Scientist: The target is a DinB family protein: MISYQVQSEKGFTDKIGELVCMLEHSRAVTITEVAELTQEELDECESGGNSIGMLLSHIAAIEYVHQVISFEHRDLTEEEMEEWGPALELGEKAQQKYHSLSIDEYLDVMEAIRDQTLELLKEKDDAWLYENREWPNGVSYNPYYLWFHVMEDEISHRGQIRSKLRAWNNKAAL

The starting antibody Fv is: VH: QITLKESGPTLVKPTQTLTLTCTFSGFRFMSEDVLLSWIRQPPGKALEWLASIMYNGFDDYNPSLKSRLTVTKDTSKNQVVLTMTNMDPVDTATYYCARFESRAFAYWGQGTLVTVSS VL: DIQMTQSPSSLSTSVGDRVTITCRASQDIDKYLAWYQQKPGKAPKLLIYDASTLQSGVASRFSGSGSGTDFTFTISSLQPEDVATYFCQQGGTTLPTFGQGTKLEIK

Folding the sequences together gives this model.
Amino acid sequence: MISYQVQSEKGFTDKIGELVCMLEHSRAVTITEVAELTQEELDECESGGNSIGMLLSHIAAIEYVHQVISFEHRDLTEEEMEEWGPALELGEKAQQKYHSLSIDEYLDVMEAIRDQTLELLKEKDDAWLYENREWPNGVSYNPYYLWFHVMEDEISHRGQIRSKLRAWNNKAAL
Amino acid sequence: QITLKESGPTLVKPTQTLTLTCTFSGFRFMSEDVLLSWIRQPPGKALEWLASIMYNGFDDYNPSLKSRLTVTKDTSKNQVVLTMTNMDPVDTATYYCARFESRAFAYWGQGTLVTVSS
Amino acid sequence: DIQMTQSPSSLSTSVGDRVTITCRASQDIDKYLAWYQQKPGKAPKLLIYDASTLQSGVASRFSGSGSGTDFTFTISSLQPEDVATYFCQQGGTTLPTFGQGTKLEIK
């Protein structure tokens, strides 16, 4: 059952707990919309486009990258780039890799990455969310923005998933 | 091995919209340490920064030109696209794609001359 | 906007001479100054960033120094291939700006 109350999750400091609540709500809505999809629906891809399976893998990969950036202060290794690069970049490599998989396979990856996120966040406090960092052009940011962006990315791609499901359902009605 | 290449029209008419594409290779556009940027140079004049974009979609613009500029990315094609509206003869320049890191433009494309005339 | 003022605007010297070009920022930019070489018809080439750090693959005769508002670029012994225009660029703000350039020629 999806909750519509933003509250600080137990086991976290106040602001981190509210962030976790929002991350988990966004994920719960995504899962609700995709949980019953068939392999054919997940694989459907217009020329030059992204399938739903590719978008689910992208959501997980973006979360993984933000674990590395926010907690470890580094770029991905060559091995991590080989594993996650297709999901991050999308396109032909993603089309080859994220095909002929079940919904459970996609959701299992998303869950494993989320479980790691939650374990890492339990070790941080609210002050960490405001830790000042700087992009190469001098723009300041913080871990709070990074984790808001993870949620923002998932919500945006869920909109793309909804659009593809409407298109699929229209074809099935003809 | 890092390369950048600008492509698009070399002649546009006043008031038209310019669209330039930068195609890059030799690196992954997925780092907090890198922006891809557009810079122009009118003949015989100083360089002028136009816009930058990060892999996560953060974009930034020269304030004096912001209303005319849009930068977008397509990471699956290794491309960044600049759109500049309402072109004028004073916008005649060589347009460069560049990779910005460590507060400097470390890698440059060869540039493309865009002439704006009737 | 941070204005970048280069001096001199042009310079003519002999092979083997020491060349010095200065760049002044209108505001404190810490160490965030870069130097570029641009030959006619070519893209700029980054030589130095963070005021004094030599870019990989750049000859050791090029150097830079300074912080705050006053910066210096030096060629220790001018070579024929160094004929070019040299630009500074500040990265101390989110709006990078460039100097007007110094045209370097051989006598």
């Amino acid at each position: 059952m999806i909750s519509y109350q933003v509250q600080s999750e137990k086991g976290f400091t106040d602001k981190i707990g509210e962030l976790v609540c929002m991350l988990e709500h966004s994920r719960a809505v995504t899962i609700t919309e995709v949980a019953e999809l068939t392999q054919e629906e997940l694989d459907e891809c217009e020329s030059g486009g992204n399938s739903i399976g590719m978008l689910l893998s992208h959501i997980a990969a973006i979360e993984y990258v933000h674990q590395v950036i926010s907690f470890e202060h580094r770029d991905l290794t060559e091995e991590e780039m080989e594993e996650w690069g297709p999901a991050l970049e999308l396109g032909e490599k993603a089309q080859q890799k994220y095909h002929s998989l079940s919904i459970d396979e996609y959701l299992d990856v998303m869950e494993a990455i989320r479980d790691q996120t939650l374990e890492l966040l339990k070790e941080k406090d609210d002050a960490w969310l405001y830790e000042n960092r700087e992009w190469p052009n001098g723009v300041s940011y913080n871990p709070y923005y990074l984790w808001f962006h993870v949620m923002e990315d998932e919500i945006s791609h869920r909109g793309q998933i909804r659009s593809k499901l409407r298109a699929w359902n229209n074809k099935a009605a003809l | 091995q890092i390369t950048l290449k600008e492509s698009g029209p070399t002649l546009v008419k006043p008031t038209q919209t310019l669209t330039l594409t930068c195609t890059f290779s030799g690196f992954r556009f997925m780092s907090e340490d890198v922006l891809l940027s557009w810079i122009r140079q009118p003949p015989g004049k100083a360089l002028e920064w136009l816009a930058s974009i990060m892999y996560n979609g953060f974009d930034d613009y020269n304030p004096s030109l912001k209303s005319r500029l849009t930068v977008t990315k397509d990471t699956s094609k290794n491309q960044v696209v600049l759109t500049m509206t309402n072109m004028d003869p004073v916008d005649t320049a060589t347009y460069y794609c560049a990779r910005f890191e460590s507060r400097a433009f470390a890698y440059w494309g060869q540039g493309t001359l865009v002439t704006v005339s009737s | 906007d941070i204005q970048m003022t280069q001096s001199p605007s042009s310079l003519s010297t002999s092979v083997g001479d020491r060349v010095t070009i200065t760049c002044r920022a209108s505001q404190d930019i810490d160490k965030y100054l870069a130097w570029y070489q641009q030959k006619p018809g070519k893209a700029p080439k980054l030589l130095i960033y963070d005021a004094s750090t030599l870019q990989s693959g750049v000859a050791s005769r090029f150097s830079g120094s300074g912080s705050g508002t006053d910066f210096t670029f030096t060629i220790s012994s001018l070579q024929p291939e160094d004929v070019a225009t040299y630009f500074c660029q500040q990265g101390g703000t989110t709006l990078p700006t460039f100097g007007q350039g110094t045209k370097l020629e051989i006598k």

All structures and outcomes here are computed, and none is measured.

If S to D at position H:31 is the only difference from the start, does predicted binding stay the same? I number each chain sequentially, with H: and L: marking the antibody's heavy and light chains and no prefix for the target.

Colleague: No, it falls sharply, so the start remains the incumbent. H:S31 hydrogen-bonds to target D75. An aspartate there might repel that carboxylate, but the mutant cannot be placed reliably, so this is only an inference.

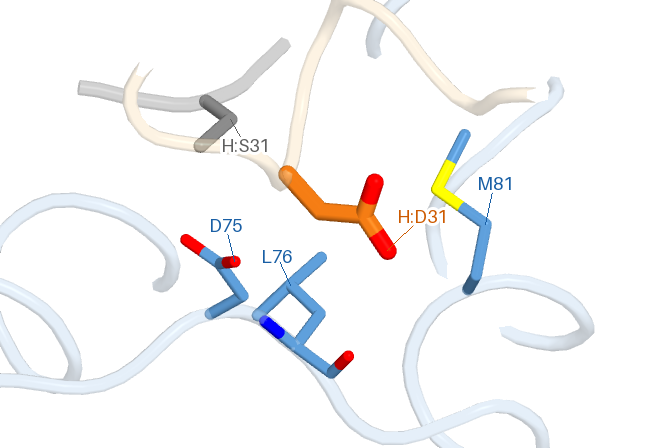
S to D at H:31, with the old side chain gray, the new one orange, and target D75, L76 and M81 blue. Only one of the repeated predictions is pictured each time, with dashes for its possible hydrogen bonds; a bond that most other predictions lack is treated as absent in the text.

Scientist: In which direction do R to Y at position H:28 and T to V at position L:94 push predicted binding?

Colleague: Downward, so neither is kept. H:R28 rests against target M81 and forms a salt bridge with E89, while L:T94 touches V139. Tyrosine cannot supply the bridge's positive charge, but with two mutations and no trustworthy structure, the cause stays open.

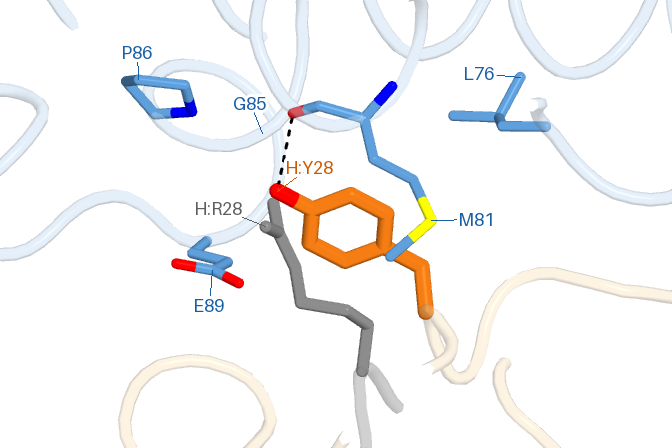
R to Y at H:28, near target L76, M81 and E89.

Scientist: Is E to T at position H:32, with G to Y at position H:57, predicted to improve on the incumbent?

Colleague: Yes, greatly, and this becomes the incumbent. H:G57 has no lasting contact, whereas the tyrosine reaches from CDR-H2 to hydrogen-bond with target H66 and pack against W135, Y145, L146 and H149. In CDR-H1, H:T32 keeps the glutamate's contacts with I69 and W135 but loses its hydrogen bond to W135. Filling that largely aromatic site probably matters, though this trial cannot separate the mutations.

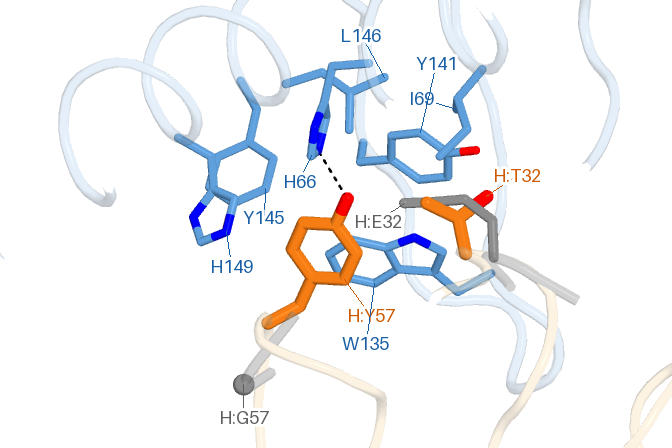
E to T at H:32 and G to Y at H:57, among target H66, I69, W135, Y145 and H149.

Scientist: With only F to M at position H:100, is binding expected to hold steady?

Colleague: No, it is expected to rise, and the methionine is carried forward. Both side chains lie against target P136 and N137 from CDR-H3. A flexible chain may fit that loop better than a rigid ring, but the contacts don't explain the gain.

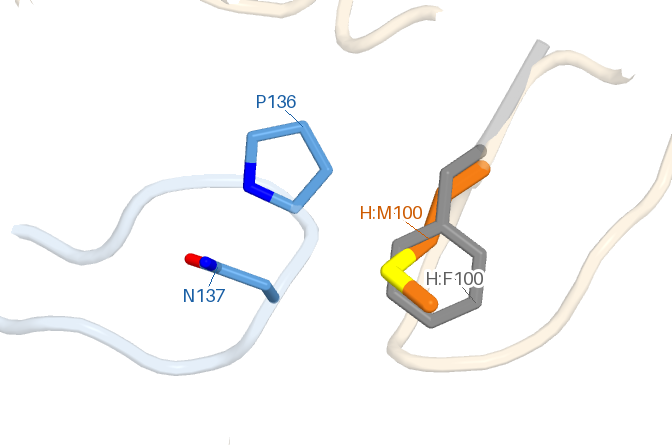
F to M at H:100, beside target P136 and N137.

Scientist: Which way do N to G at position H:56 and F to Y at position H:58 move modelled binding?

Colleague: Hardly anywhere, so the incumbent stays. H:N56 only grazes target H58, I62, H149 and D153, and glycine still brushes H149. H:Y58 preserves the ring contact with W135 and adds a hydrogen bond to N137. Either both effects are small or they cancel.

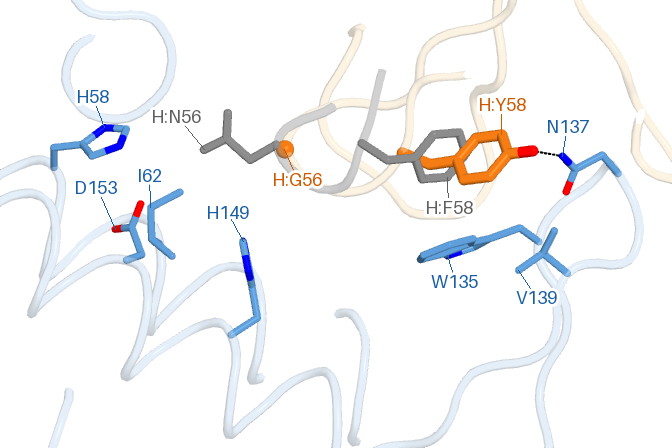
N to G at H:56 and F to Y at H:58, near target I62, W135, N137 and H149.

Scientist: Do the predictions favor T to D at position H:32, with S to F at position H:102, over the incumbent?

Colleague: No, that is a step backward, and both are dropped. H:D32 still touches target I69 and gains a hydrogen bond to Y141, but it brings a negative charge close to D75. Repulsion is a plausible cause, since H:102 merely skims P136 as either residue.

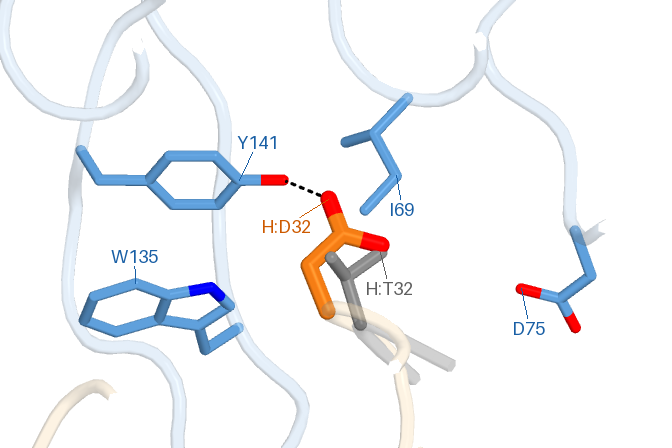
T to D at H:32, among target I69, D75, W135 and Y141.

Scientist: Would R to W at position H:28 and Y to P at position H:55 leave predicted binding unchanged?

Colleague: Yes, roughly, and the incumbent holds. Tryptophan replaces the salt bridge to target E89 with a hydrogen bond and spreads beyond M81 onto L76 and L88. Proline gives up the tyrosine's faint contacts with I62, V65, H66 and L88. The broader packing may offset those losses.

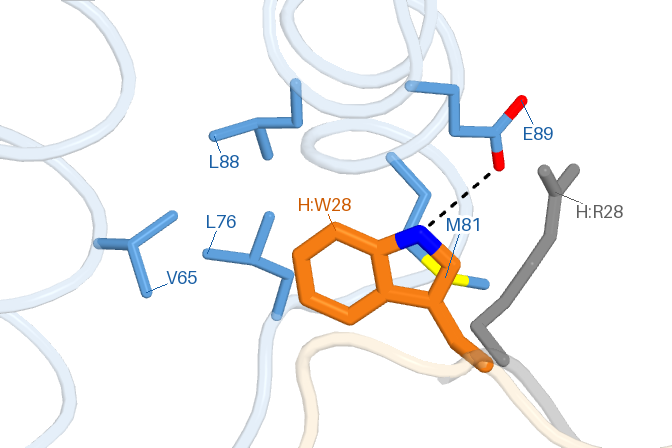
R to W at H:28, near target L76, M81, L88 and E89.

Scientist: Where does R to Y at position H:28, on its own, push computed binding?

Colleague: Nowhere much, so arginine stays. Tyrosine keeps the contact with target M81 and loses the E89 salt bridge, but also removes a positive charge near K93. The bridge therefore looks dispensable here. That casts suspicion on L:V94 in the earlier pairing, although the background was different.

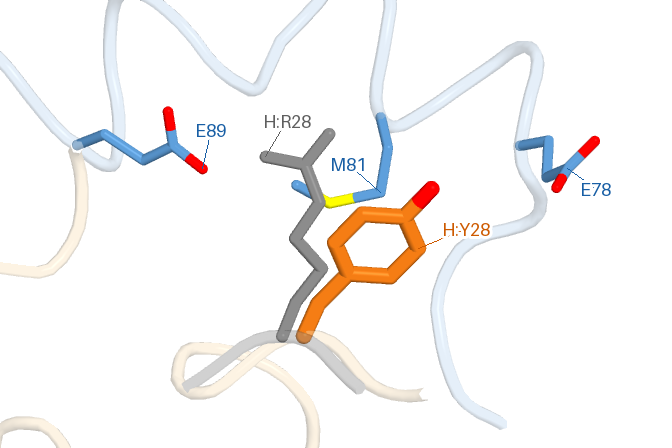
R to Y at H:28, beside target E78, M81 and E89.

Scientist: Is Y to S at position H:57 a predicted improvement?

Colleague: No, it is a setback, and tyrosine is retained. Serine makes no stable contact, forfeiting the hydrogen bond to target H66 and the packing against W135, Y145, L146 and H149. This single mutation shows that the tyrosine contributes, presumably because its ring both fills the site and carries the hydroxyl within reach.

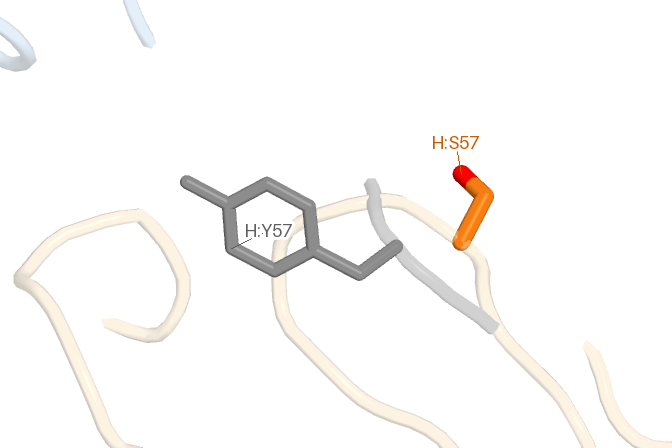
Y to S at H:57, with the old binder laid onto the new pose and no target residue close enough to draw.

Scientist: If T to S at position H:32 and L to M at position H:35 are the only differences, does modelled binding remain the same?

Colleague: Yes, about the same, so neither is adopted. Serine lacks threonine's methyl group, loses target I69 and just brushes D75. Methionine covers P136 and N137 as leucine does. These conservative CDR-H1 mutations seem to be tolerated together.

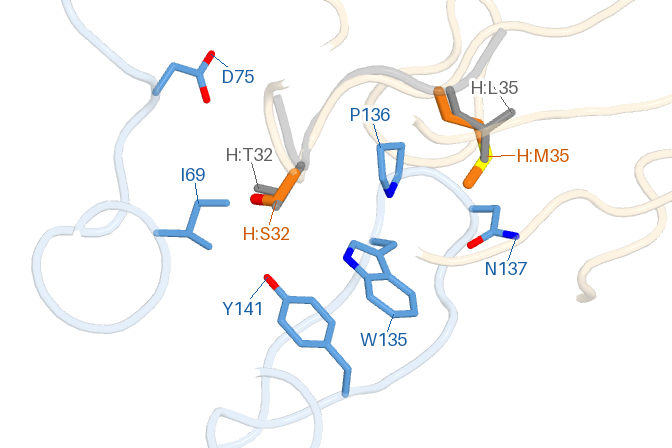
T to S at H:32 and L to M at H:35, near target I69, D75, P136 and N137.

Scientist: In which direction do M to D at position H:54 and S to D at position H:102 take predicted binding?

Colleague: Downward, leaving the incumbent in place. H:M54 lies against target W135 and P136, and aspartate holds on to neither. Those nonpolar rings probably suit a greasy side chain better than a short, charged one. H:102 remains at the fringe of P136, though its new charge could also contribute.

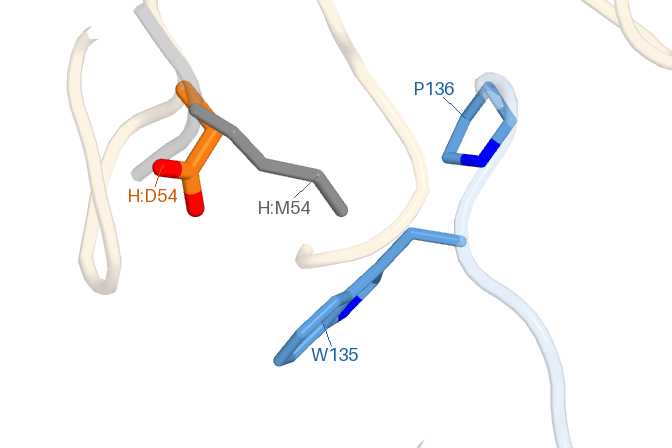
M to D at H:54, with target W135 and P136.

Scientist: Is Y to L at position H:55, with Y to G at position H:57, expected to beat the incumbent?

Colleague: No, it is predicted to be far worse and is set aside. Glycine vacates the site formed by target H66, W135, Y145, L146 and H149, and leucine loses even the light contacts of H:Y55. The missing H:57 ring probably explains much of this, given the serine result there.

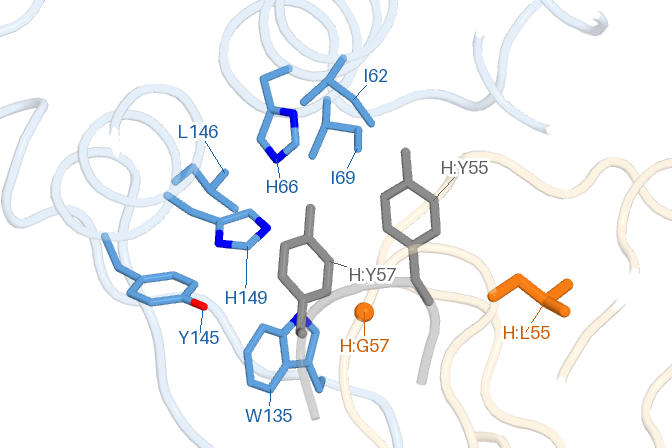
Y to L at H:55 and Y to G at H:57, with target I62, H66, W135, Y145 and H149.

Scientist: With R to Y at position H:28 and Y to W at position H:55, does computed binding stay level?

Colleague: No, it increases, and both mutations enter the incumbent. H:Y28 again keeps target M81 without the salt bridge. H:W55 settles against I62, V65 and H66, helix residues that tyrosine only grazes. Since H:Y28 alone is neutral in the same background, the larger ring at H:55 is the likely source of the gain.

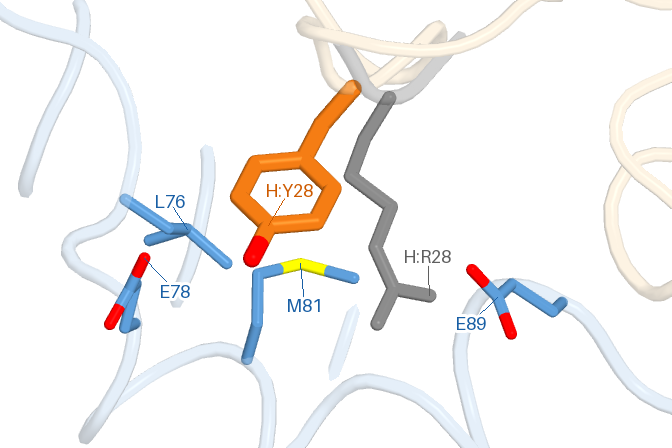
R to Y at H:28, near target L76, E78, M81 and E89.

Scientist: Which way does predicted binding go with M to N at position H:54 and N to I at position H:56?

Colleague: Down, so the incumbent is unchanged. H:N54 loses target P136 and scarcely reaches W135. In this incumbent, H:N56 packs against H149 and hydrogen-bonds to it, whereas isoleucine has no polar side-chain group and only skims I62, H66 and H149. Either loss could be responsible.

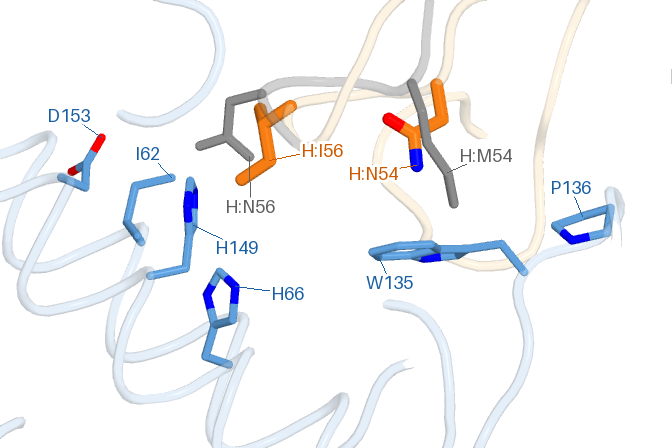
M to N at H:54 and N to I at H:56, among target I62, H66, W135, P136 and H149.

Scientist: Does Y to S at position H:57, with M to I at position H:100, improve the prediction?

Colleague: No, it is a large step backward, and neither is kept. Serine again loses the tyrosine's contacts with target H66, W135, Y145, L146 and H149. Isoleucine touches P136 and N137 as methionine does. The drop exceeds that for serine alone, but the incumbent has also changed, so isoleucine's share is unclear.

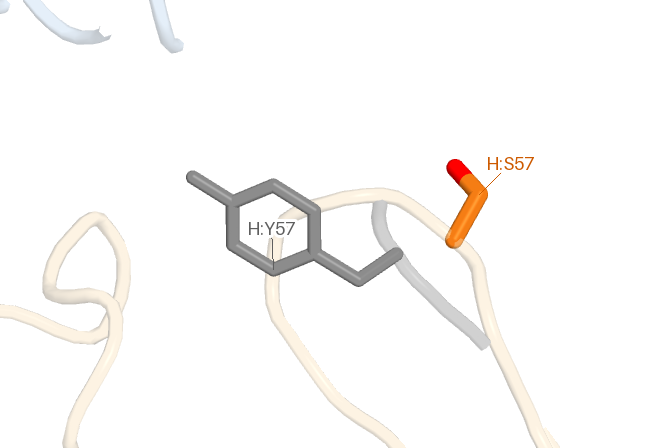
Y to S at H:57, with the old binder overlaid on the new pose and no target residue within drawing range.

Scientist: Would modelled binding remain the same with M to L at position H:54 and S to T at position L:52?

Colleague: Yes, essentially, and the incumbent stands. Leucine keeps target W135 while losing P136, and L:52 in CDR-L2 has no persistent contact either way. Alongside the aspartate and asparagine variants, this suggests that nonpolar contact with W135 is what counts at H:54.

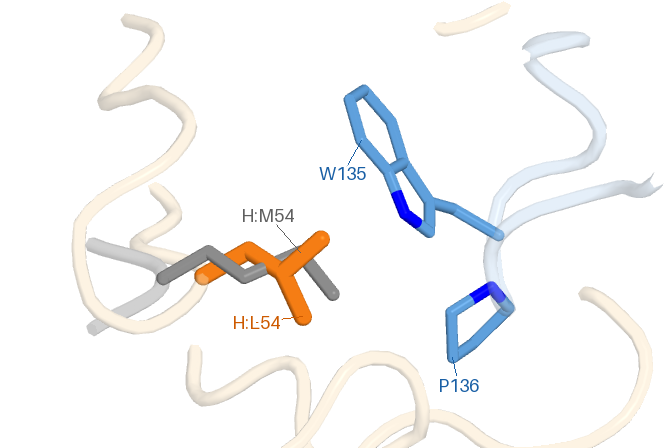
M to L at H:54, beside target W135 and P136.

Scientist: Which design ranks best overall?

Colleague: The one carrying H:Y28, H:T32, H:W55, H:Y57 and H:M100. It is predicted to bind far better than the start, with a confidently modelled interface. Its sequence is: VH: QITLKESGPTLVKPTQTLTLTCTFSGFYFMSTDVLLSWIRQPPGKALEWLASIMWNYFDDYNPSLKSRLTVTKDTSKNQVVLTMTNMDPVDTATYYCARMESRAFAYWGQGTLVTVSS VL: DIQMTQSPSSLSTSVGDRVTITCRASQDIDKYLAWYQQKPGKAPKLLIYDASTLQSGVASRFSGSGSGTDFTFTISSLQPEDVATYFCQQGGTTLPTFGQGTKLEIK

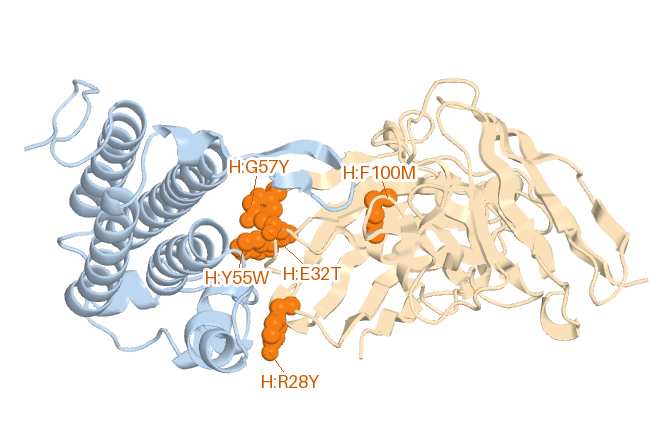
The whole final complex, with the target pale blue, the binder pale orange and side chains that differ from the start as orange spheres.

Scientist: So what does this target want from a binder?

Colleague: The predictions favor large aromatics in CDR-H2: tyrosine at H:57, between target H66, W135, Y145, L146 and H149, and tryptophan at H:55, against I62, V65 and H66. They prefer methionine to phenylalanine at H:100, over P136 and N137. Paired mutations give weaker support for methionine or leucine at H:54 and a small, neutral residue at H:32. H:28 accepts arginine or tyrosine against M81.

They argue against shrinking H:57, putting short polar residues at H:54, and placing aspartate at H:31 or H:32, where it probably faces repulsion from target D75.